Researcher: The target is a DUF3168 domain-containing protein from Comamonas.

Target sequence: MLALEKLMAQRLRELPALTGWAVRTGTDDADRRPVPAVDVRMGGASVPSGNQRSVQLQPEWQVVLVSKRSSDAADVLDGVIEAVIAALHNWRPVASRAWTELKLVRVLPVDVVDVALIGFELTFTTTSVFNGQQ

Starting binder: SLEILGLTLVVRAFKRVREAHAARIAELEALDDGGDKEIRDEIDWLKWDYPDDKKVRQMFKGQLAAAEAAAQ

In silico complex, binder last:
Amino acid sequence: MLALEKLMAQRLRELPALTGWAVRTGTDDADRRPVPAVDVRMGGASVPSGNQRSVQLQPEWQVVLVSKRSSDAADVLDGVIEAVIAALHNWRPVASRAWTELKLVRVLPVDVVDVALIGFELTFTTTSVFNGQQ
Amino acid sequence: SLEILGLTLVVRAFKRVREAHAARIAELEALDDGGDKEIRDEIDWLKWDYPDDKKVRQMFKGQLAAAEAAAQ
Repeated sequence: MLALEKLMAQRLRELPALTGWAVRTGTDDADRRPVPAVDVRMGGASVPSGNQRSVQLQPEWQVVLVSKRSSDAADVLDGVIEAVIAALHNWRPVASRAWTELKLVRVLPVDVVDVALIGFELTFTTTSVFNGQQ
Repeated sequence: SLEILGLTLVVRAFKRVREAHAARIAELEALDDGGDKEIRDEIDWLKWDYPDDKKVRQMFKGQLAAAEAAAQ
């Protein structure tokens, strides 16, 4: 089974706006952490509440953007966030029936240890298409 | 605050993506002479709905309210 975070990272690596950005997944070697960077990782899975007799998992995937804090950081992040949303929101990662389209559901600043850095976490969710049979 | 900045950037991103998709659809419709499957497929993908400013603010309503309260 192909990991969704790898598919997301492959799509982000194709974006011209991320030229010069390191694009990493949770399975990549974490020996060095260059900046600017995009980290793609699984944030967890939620169980939708409701009256349904079956449980449909809604996994969350985080796209974490970190760059240098500078006078132009907002302009840089403006372009990068737009490119990430254009690439991932409403995107169906495989032309198979494994996953529904990704939806952006949360944006939060990242508490980076290095105060010279600024970061944002974009959280996307999707649904496994094989849940809910019967 | 950084929370407000992040939300502002996301609202602007959705607006710009919608505008870019509309402009691209108009270009492709001018090129389409009725028989090009690749053009029609791209138009179909570009028509996927992106939320407007009101809907984006609704999607992040709780987060926005918390950020505004912290700023006061």

Modeller: Every structure and binding outcome here is a computational prediction, not a measurement.

Researcher: What does Leu2Met/Phe14Met do to the binder's affinity?

Modeller: It lowers predicted affinity sharply, leaving no reliable bound structure. Both positions are in the binder's first helix, where Leu2 rests against the target's Pro109 and Ile118, and Phe14 against its Ile85, His89 and Leu104. Flexible methionines may fill these sites less well, but neither can be blamed individually.

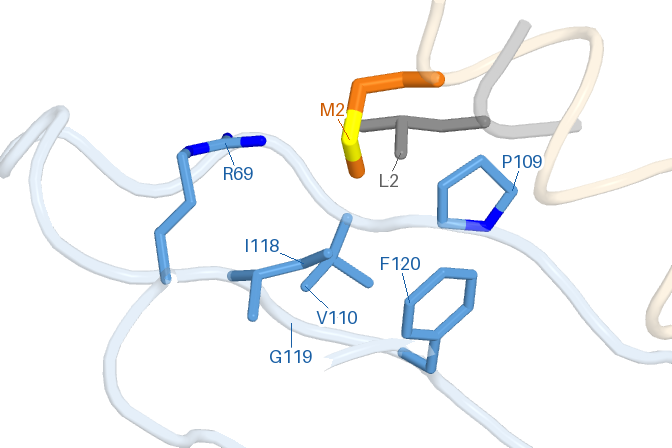
Leu2Met near target Pro109 and Ile118, with the old side chain gray, the new one orange and target residues blue. Dashes in these pictures mark polar contacts in a single prediction; a bond that most other predictions lack is treated as absent in the text.

Researcher: Does Gly6Ala strengthen binding?

Modeller: No, predicted binding gets weaker. Gly6 only grazes the target's Val107 and Phe120. Alanine meets Phe120, but the binder's Val10 loses contact with target Ile85, so even a methyl group may nudge the helix out of place.

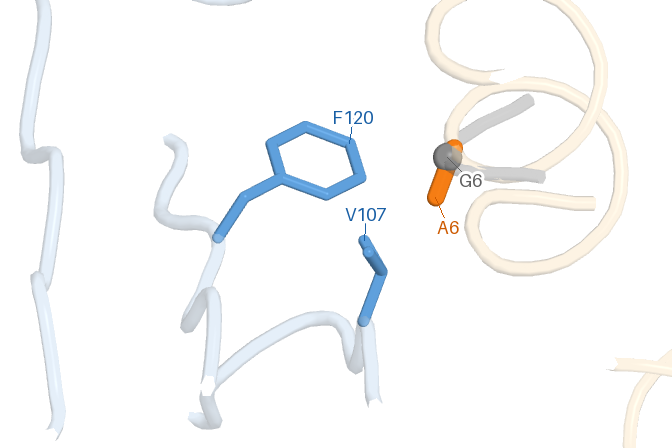
Gly6Ala with target Val107 and Phe120.

Researcher: Determine whether binding rises after Phe14Ala alone.

Modeller: No, it falls steeply in the prediction, with no dependable complex. Alanine removes the ring lying against the target's Ile85, His89 and Leu104, which suggests that this ring is a hydrophobic anchor.

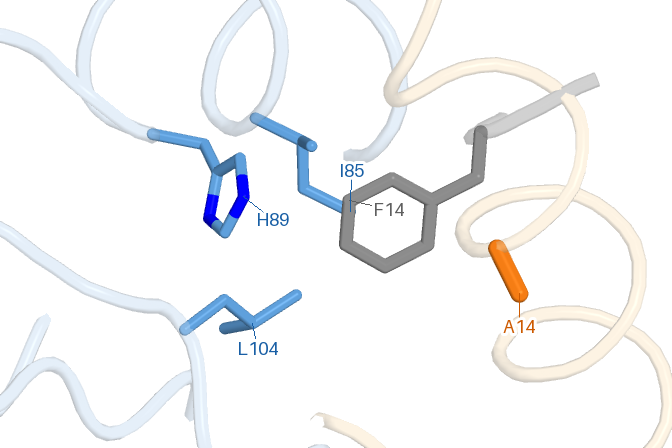
Phe14Ala with target Ile85, His89 and Leu104.

Researcher: Would Leu9Phe/Asp49Ser be worth keeping?

Modeller: Yes, predicted binding improves, and this becomes the running best. Leu9 touches the target's Asp78 and Ile81, while phenylalanine also reaches Ala74, Leu77 and Phe120. In the binder's second helix, Ser49 keeps Asp49's backbone hydrogen bond to target Asn90. Elsewhere, binder Ala13 trades target Ile81 for Ile85, and binder Trp48 leaves target Glu101. Fuller hydrophobic packing is a plausible cause, though this round cannot separate the mutations.

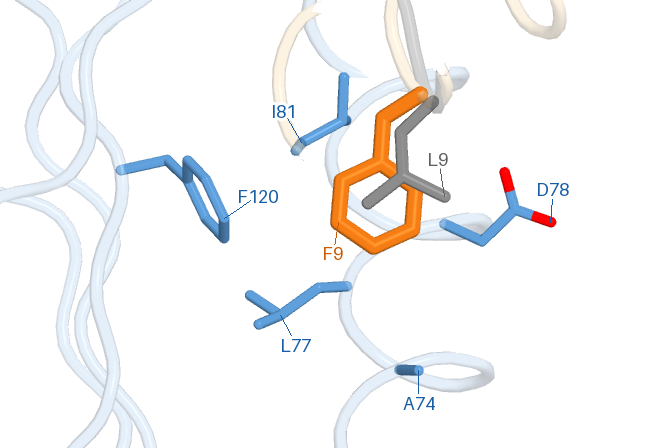
Leu9Phe with target Ala74, Leu77, Asp78, Ile81 and Phe120.

Researcher: Does binding survive Phe9Leu/Ala13Gly intact?

Modeller: Yes, predicted binding is about the same, and the running best stands. Leucine gives up the target's Ala74, Leu77 and Phe120, while glycine only brushes the Glu82 and Ile85 that Ala13 sits against. Either both mutations matter little or their effects cancel.

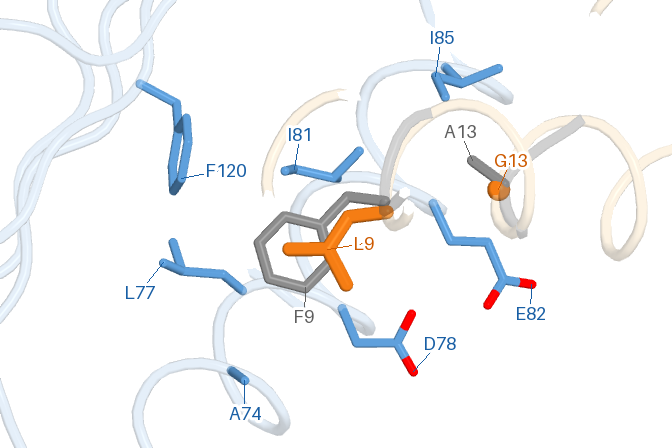
Phe9Leu/Ala13Gly with target Ala74, Leu77, Asp78, Ile81, Glu82, Ile85 and Phe120.

Researcher: Does Ala13Val/Arg16Ile cost us anything?

Modeller: Yes, much of the predicted binding is lost, and the binder has no clear placement. The binder's Arg16 forms salt bridges with target Asp78 and Glu82, which isoleucine cannot make. Valine may also crowd the target's Glu82 and Ile85, so either mutation could be responsible.

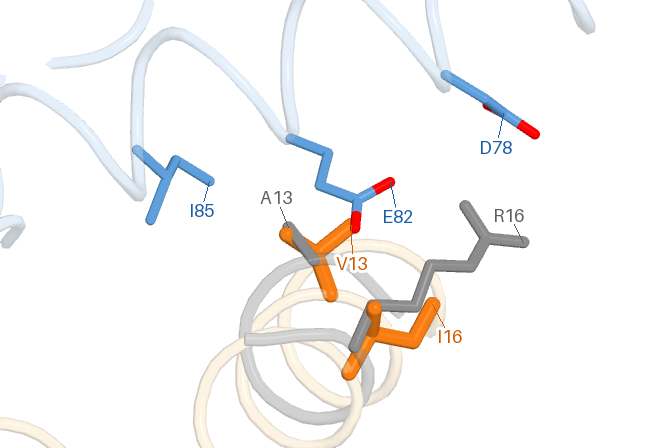
Ala13Val/Arg16Ile with target Asp78, Glu82 and Ile85.

Researcher: What does Gln63Arg do to affinity?

Modeller: Predicted affinity drops a long way, and no trustworthy complex emerges. Gln63, in the second helix, hydrogen-bonds to the target's strand backbone at Val105 and Val107 and touches its Arg106. Arginine probably cannot reproduce the amide's bonding geometry, and may be repelled by Arg106.

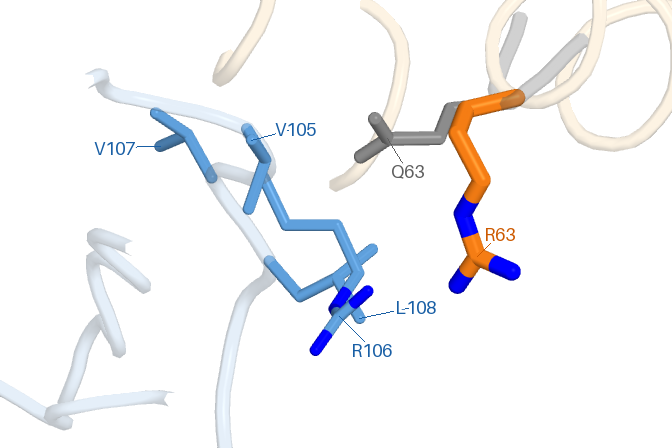
Gln63Arg with target Val105, Arg106, Val107 and Leu108.

Researcher: Does Val56Thr strengthen binding?

Modeller: Yes, it strengthens predicted binding and joins the running best. Val56, in the second helix, has no consistent target contact, whereas the similarly sized but polar threonine meets target His89. The binder's Trp45 and Trp48 gain contact with target Asn90, Trp45 also hydrogen-bonding to its backbone. In exchange, binder Glu3 leaves target Pro109, Ser49's backbone loses its bond to Asn90, and binder Tyr50 loses one to the backbone of target Ile85. The helix may be settling more favorably against this polar loop.

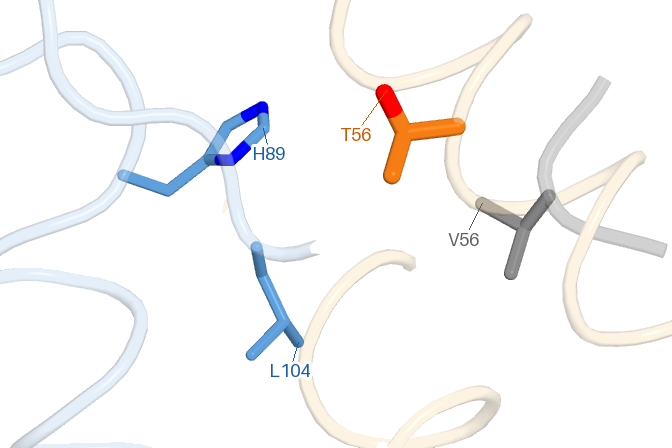
Val56Thr with target His89 and Leu104.

Researcher: Determine whether binding rises after Arg16Ala/Phe60Tyr.

Modeller: No, predicted binding falls heavily. Ala16 still touches target Glu82 but forms no salt bridges. The binder's Phe60 lies along the target strand from Leu104 to Val107. Tyrosine hydrogen-bonds to the backbone of Leu104 and Arg106, yet keeps only the packing with Leu104. Binder Trp45 also loses its bond to target Asn90. The new bonds apparently fail to repay these losses, though each mutation's share is unknown.

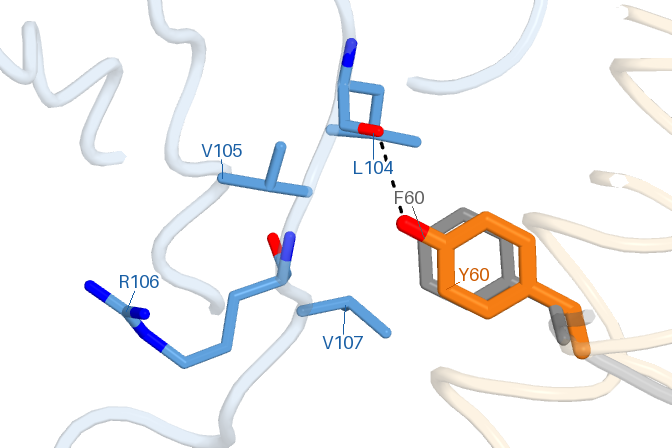
Phe60Tyr with target Leu104, Val105, Arg106 and Val107.

Researcher: Would Gly6Pro/Arg16Trp be worth adopting?

Modeller: No, predicted binding declines severely, with no convincing bound arrangement. Proline could distort the first helix where it passes target Val107 and Phe120, and tryptophan replaces the charge paired with target Asp78 and Glu82 with neutral bulk. Either might be enough.

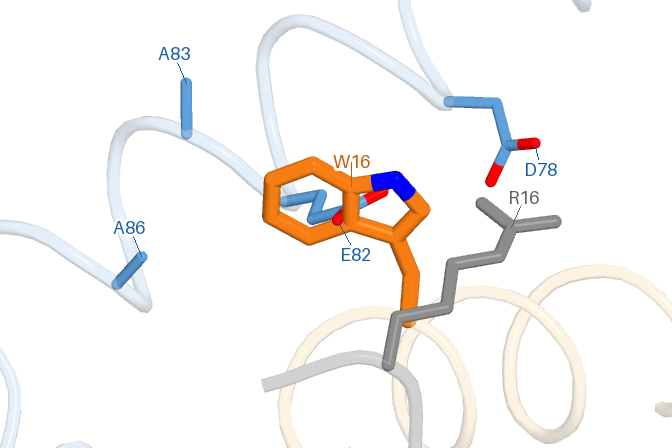
Arg16Trp, laid onto the earlier design's pose, with target Asp78, Glu82, Ala83 and Ala86.

Researcher: Does binding survive Val10Trp intact?

Modeller: No, it is predicted to weaken greatly, and the binder's position becomes uncertain. Val10 nestles among the target's Ile85, Leu104 and Val107. Tryptophan is hydrophobic too, but probably far too large for that space.

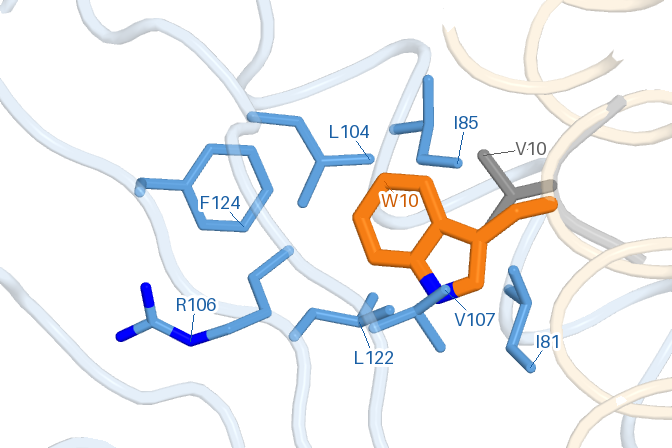
Val10Trp, laid onto the earlier design's pose, with target residues including Ile85, Leu104 and Val107.

Researcher: Does Gly6Asp cost us anything?

Modeller: Yes, the predicted loss is large, with no credible complex. Aspartate brings both bulk and charge beside the target's nonpolar Val107 and Phe120, where glycine seems to leave little spare room.

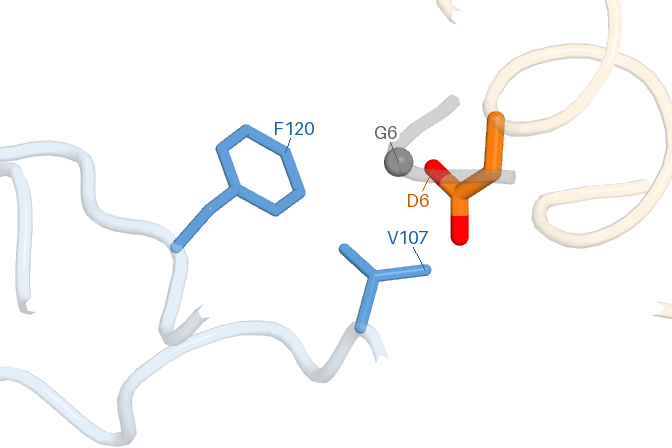
Gly6Asp, laid onto the earlier design's pose, with target Val107 and Phe120.

Researcher: What does Ala13Gly do to affinity on its own?

Modeller: It raises predicted affinity and enters the running best. Contact with target Glu82 and Ile85 becomes fainter, so the contacts don't explain the gain. Perhaps losing the methyl lets the helices sit closer. Its earlier pairing with Phe9Leu may have hidden a benefit, which would favor Phe9, although that design also lacked Thr56.

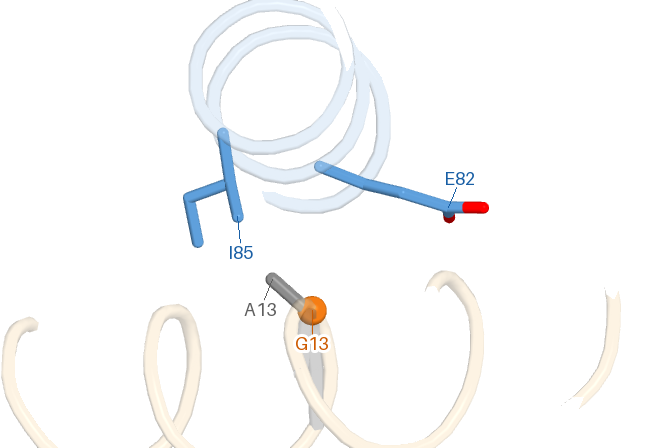
Ala13Gly with target Glu82 and Ile85.

Researcher: Does Arg16Glu strengthen binding?

Modeller: No, modelled binding gets weaker. Glutamate still touches target Glu82, but the salt bridges to it and Asp78 give way to negative charges close together. This single mutation suggests that the acidic patch prefers a positive partner, consistent with the earlier paired replacements of Arg16.

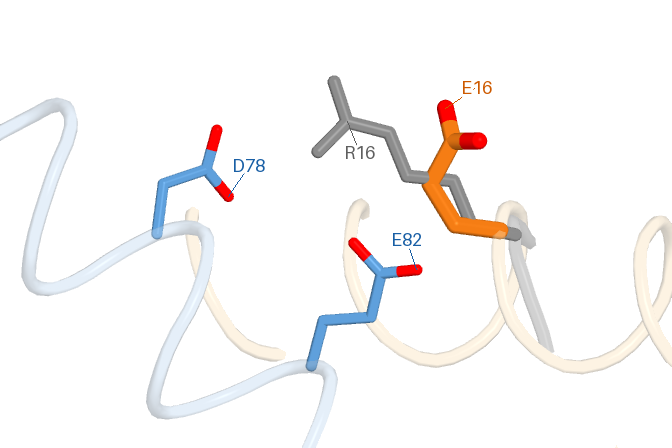
Arg16Glu with target Asp78 and Glu82.

Researcher: Determine whether binding rises after Trp48Met/Asp53Ala.

Modeller: No, it is predicted to fall. In the second helix, Trp48 lies against target Asn90 and Glu101, and Asp53 hydrogen-bonds to Asn90. Neither replacement holds a lasting contact. The binder's Trp45 also loses its bond to Asn90, and its Met59 leaves target Val105. Together the mutations seem to loosen the hold on the loop.

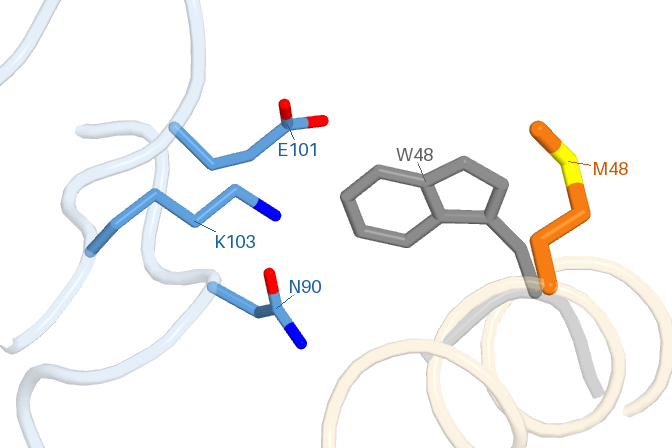
Trp48Met with target Asn90, Glu101 and Lys103.

Researcher: Would Gly6Asn be worth keeping?

Modeller: No, predicted binding declines sharply. Asparagine presses against target Val107 and Phe120, which glycine only skims, and hydrogen-bonds to the backbone of target Leu108. However, binder Leu7 loses target Val107, and binder Met59 loses target Val105. As with the other replacements here, a side chain probably disturbs the close fit.

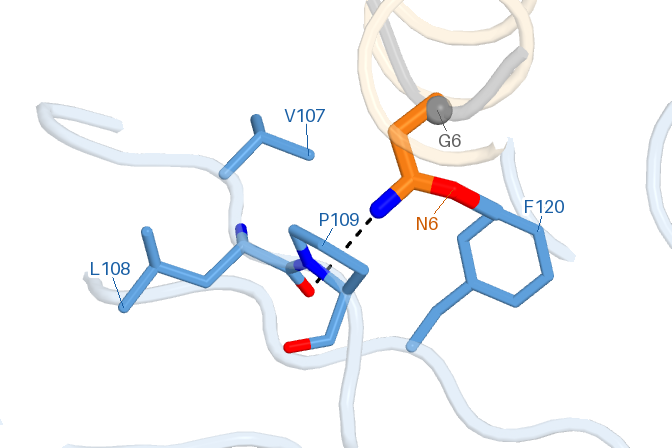
Gly6Asn with target Val107, Leu108, Pro109 and Phe120.

Researcher: Which design is best overall?

Modeller: The one carrying Leu9Phe/Ala13Gly/Asp49Ser/Val56Thr, which has a confidently modelled interface and is predicted to bind far better than the start.

Final binder: SLEILGLTFVVRGFKRVREAHAARIAELEALDDGGDKEIRDEIDWLKWSYPDDKKTRQMFKGQLAAAEAAAQ

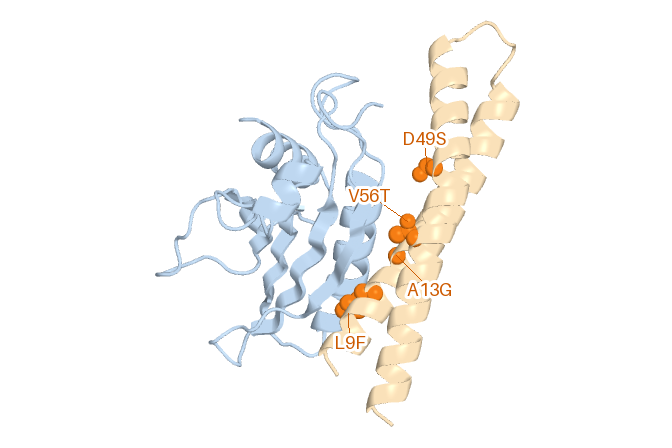
The final complex, with the target pale blue, the binder pale orange and side chains that differ from the start as orange spheres.

Researcher: What does this target want from a binder?

Modeller: The predictions favor a first helix with well-sized hydrophobic side chains: Phe14 against target Ile85, His89 and Leu104, compact Val10 against target Leu104 and Val107, and probably Phe9 reaching target Leu77, Ile81 and Phe120. They favor glycine at binder positions 6 and 13, and positive charge at 16, where arginine joins binder Arg12 at the acidic patch of Asp78 and Glu82.

On the second helix, they favor Thr56 beside target His89. The best design also surrounds target Asn90 with Trp45, Trp48, Ser49, Asp52 and Asp53, and lays Phe60 along the target strand, though these are not tested singly.

They argue against side chains at binder position 6, great bulk at 10, removing the ring at 14, negative charge at 16 and arginine at 63. An extra contact is no guarantee of better predicted binding when neighboring residues lose theirs.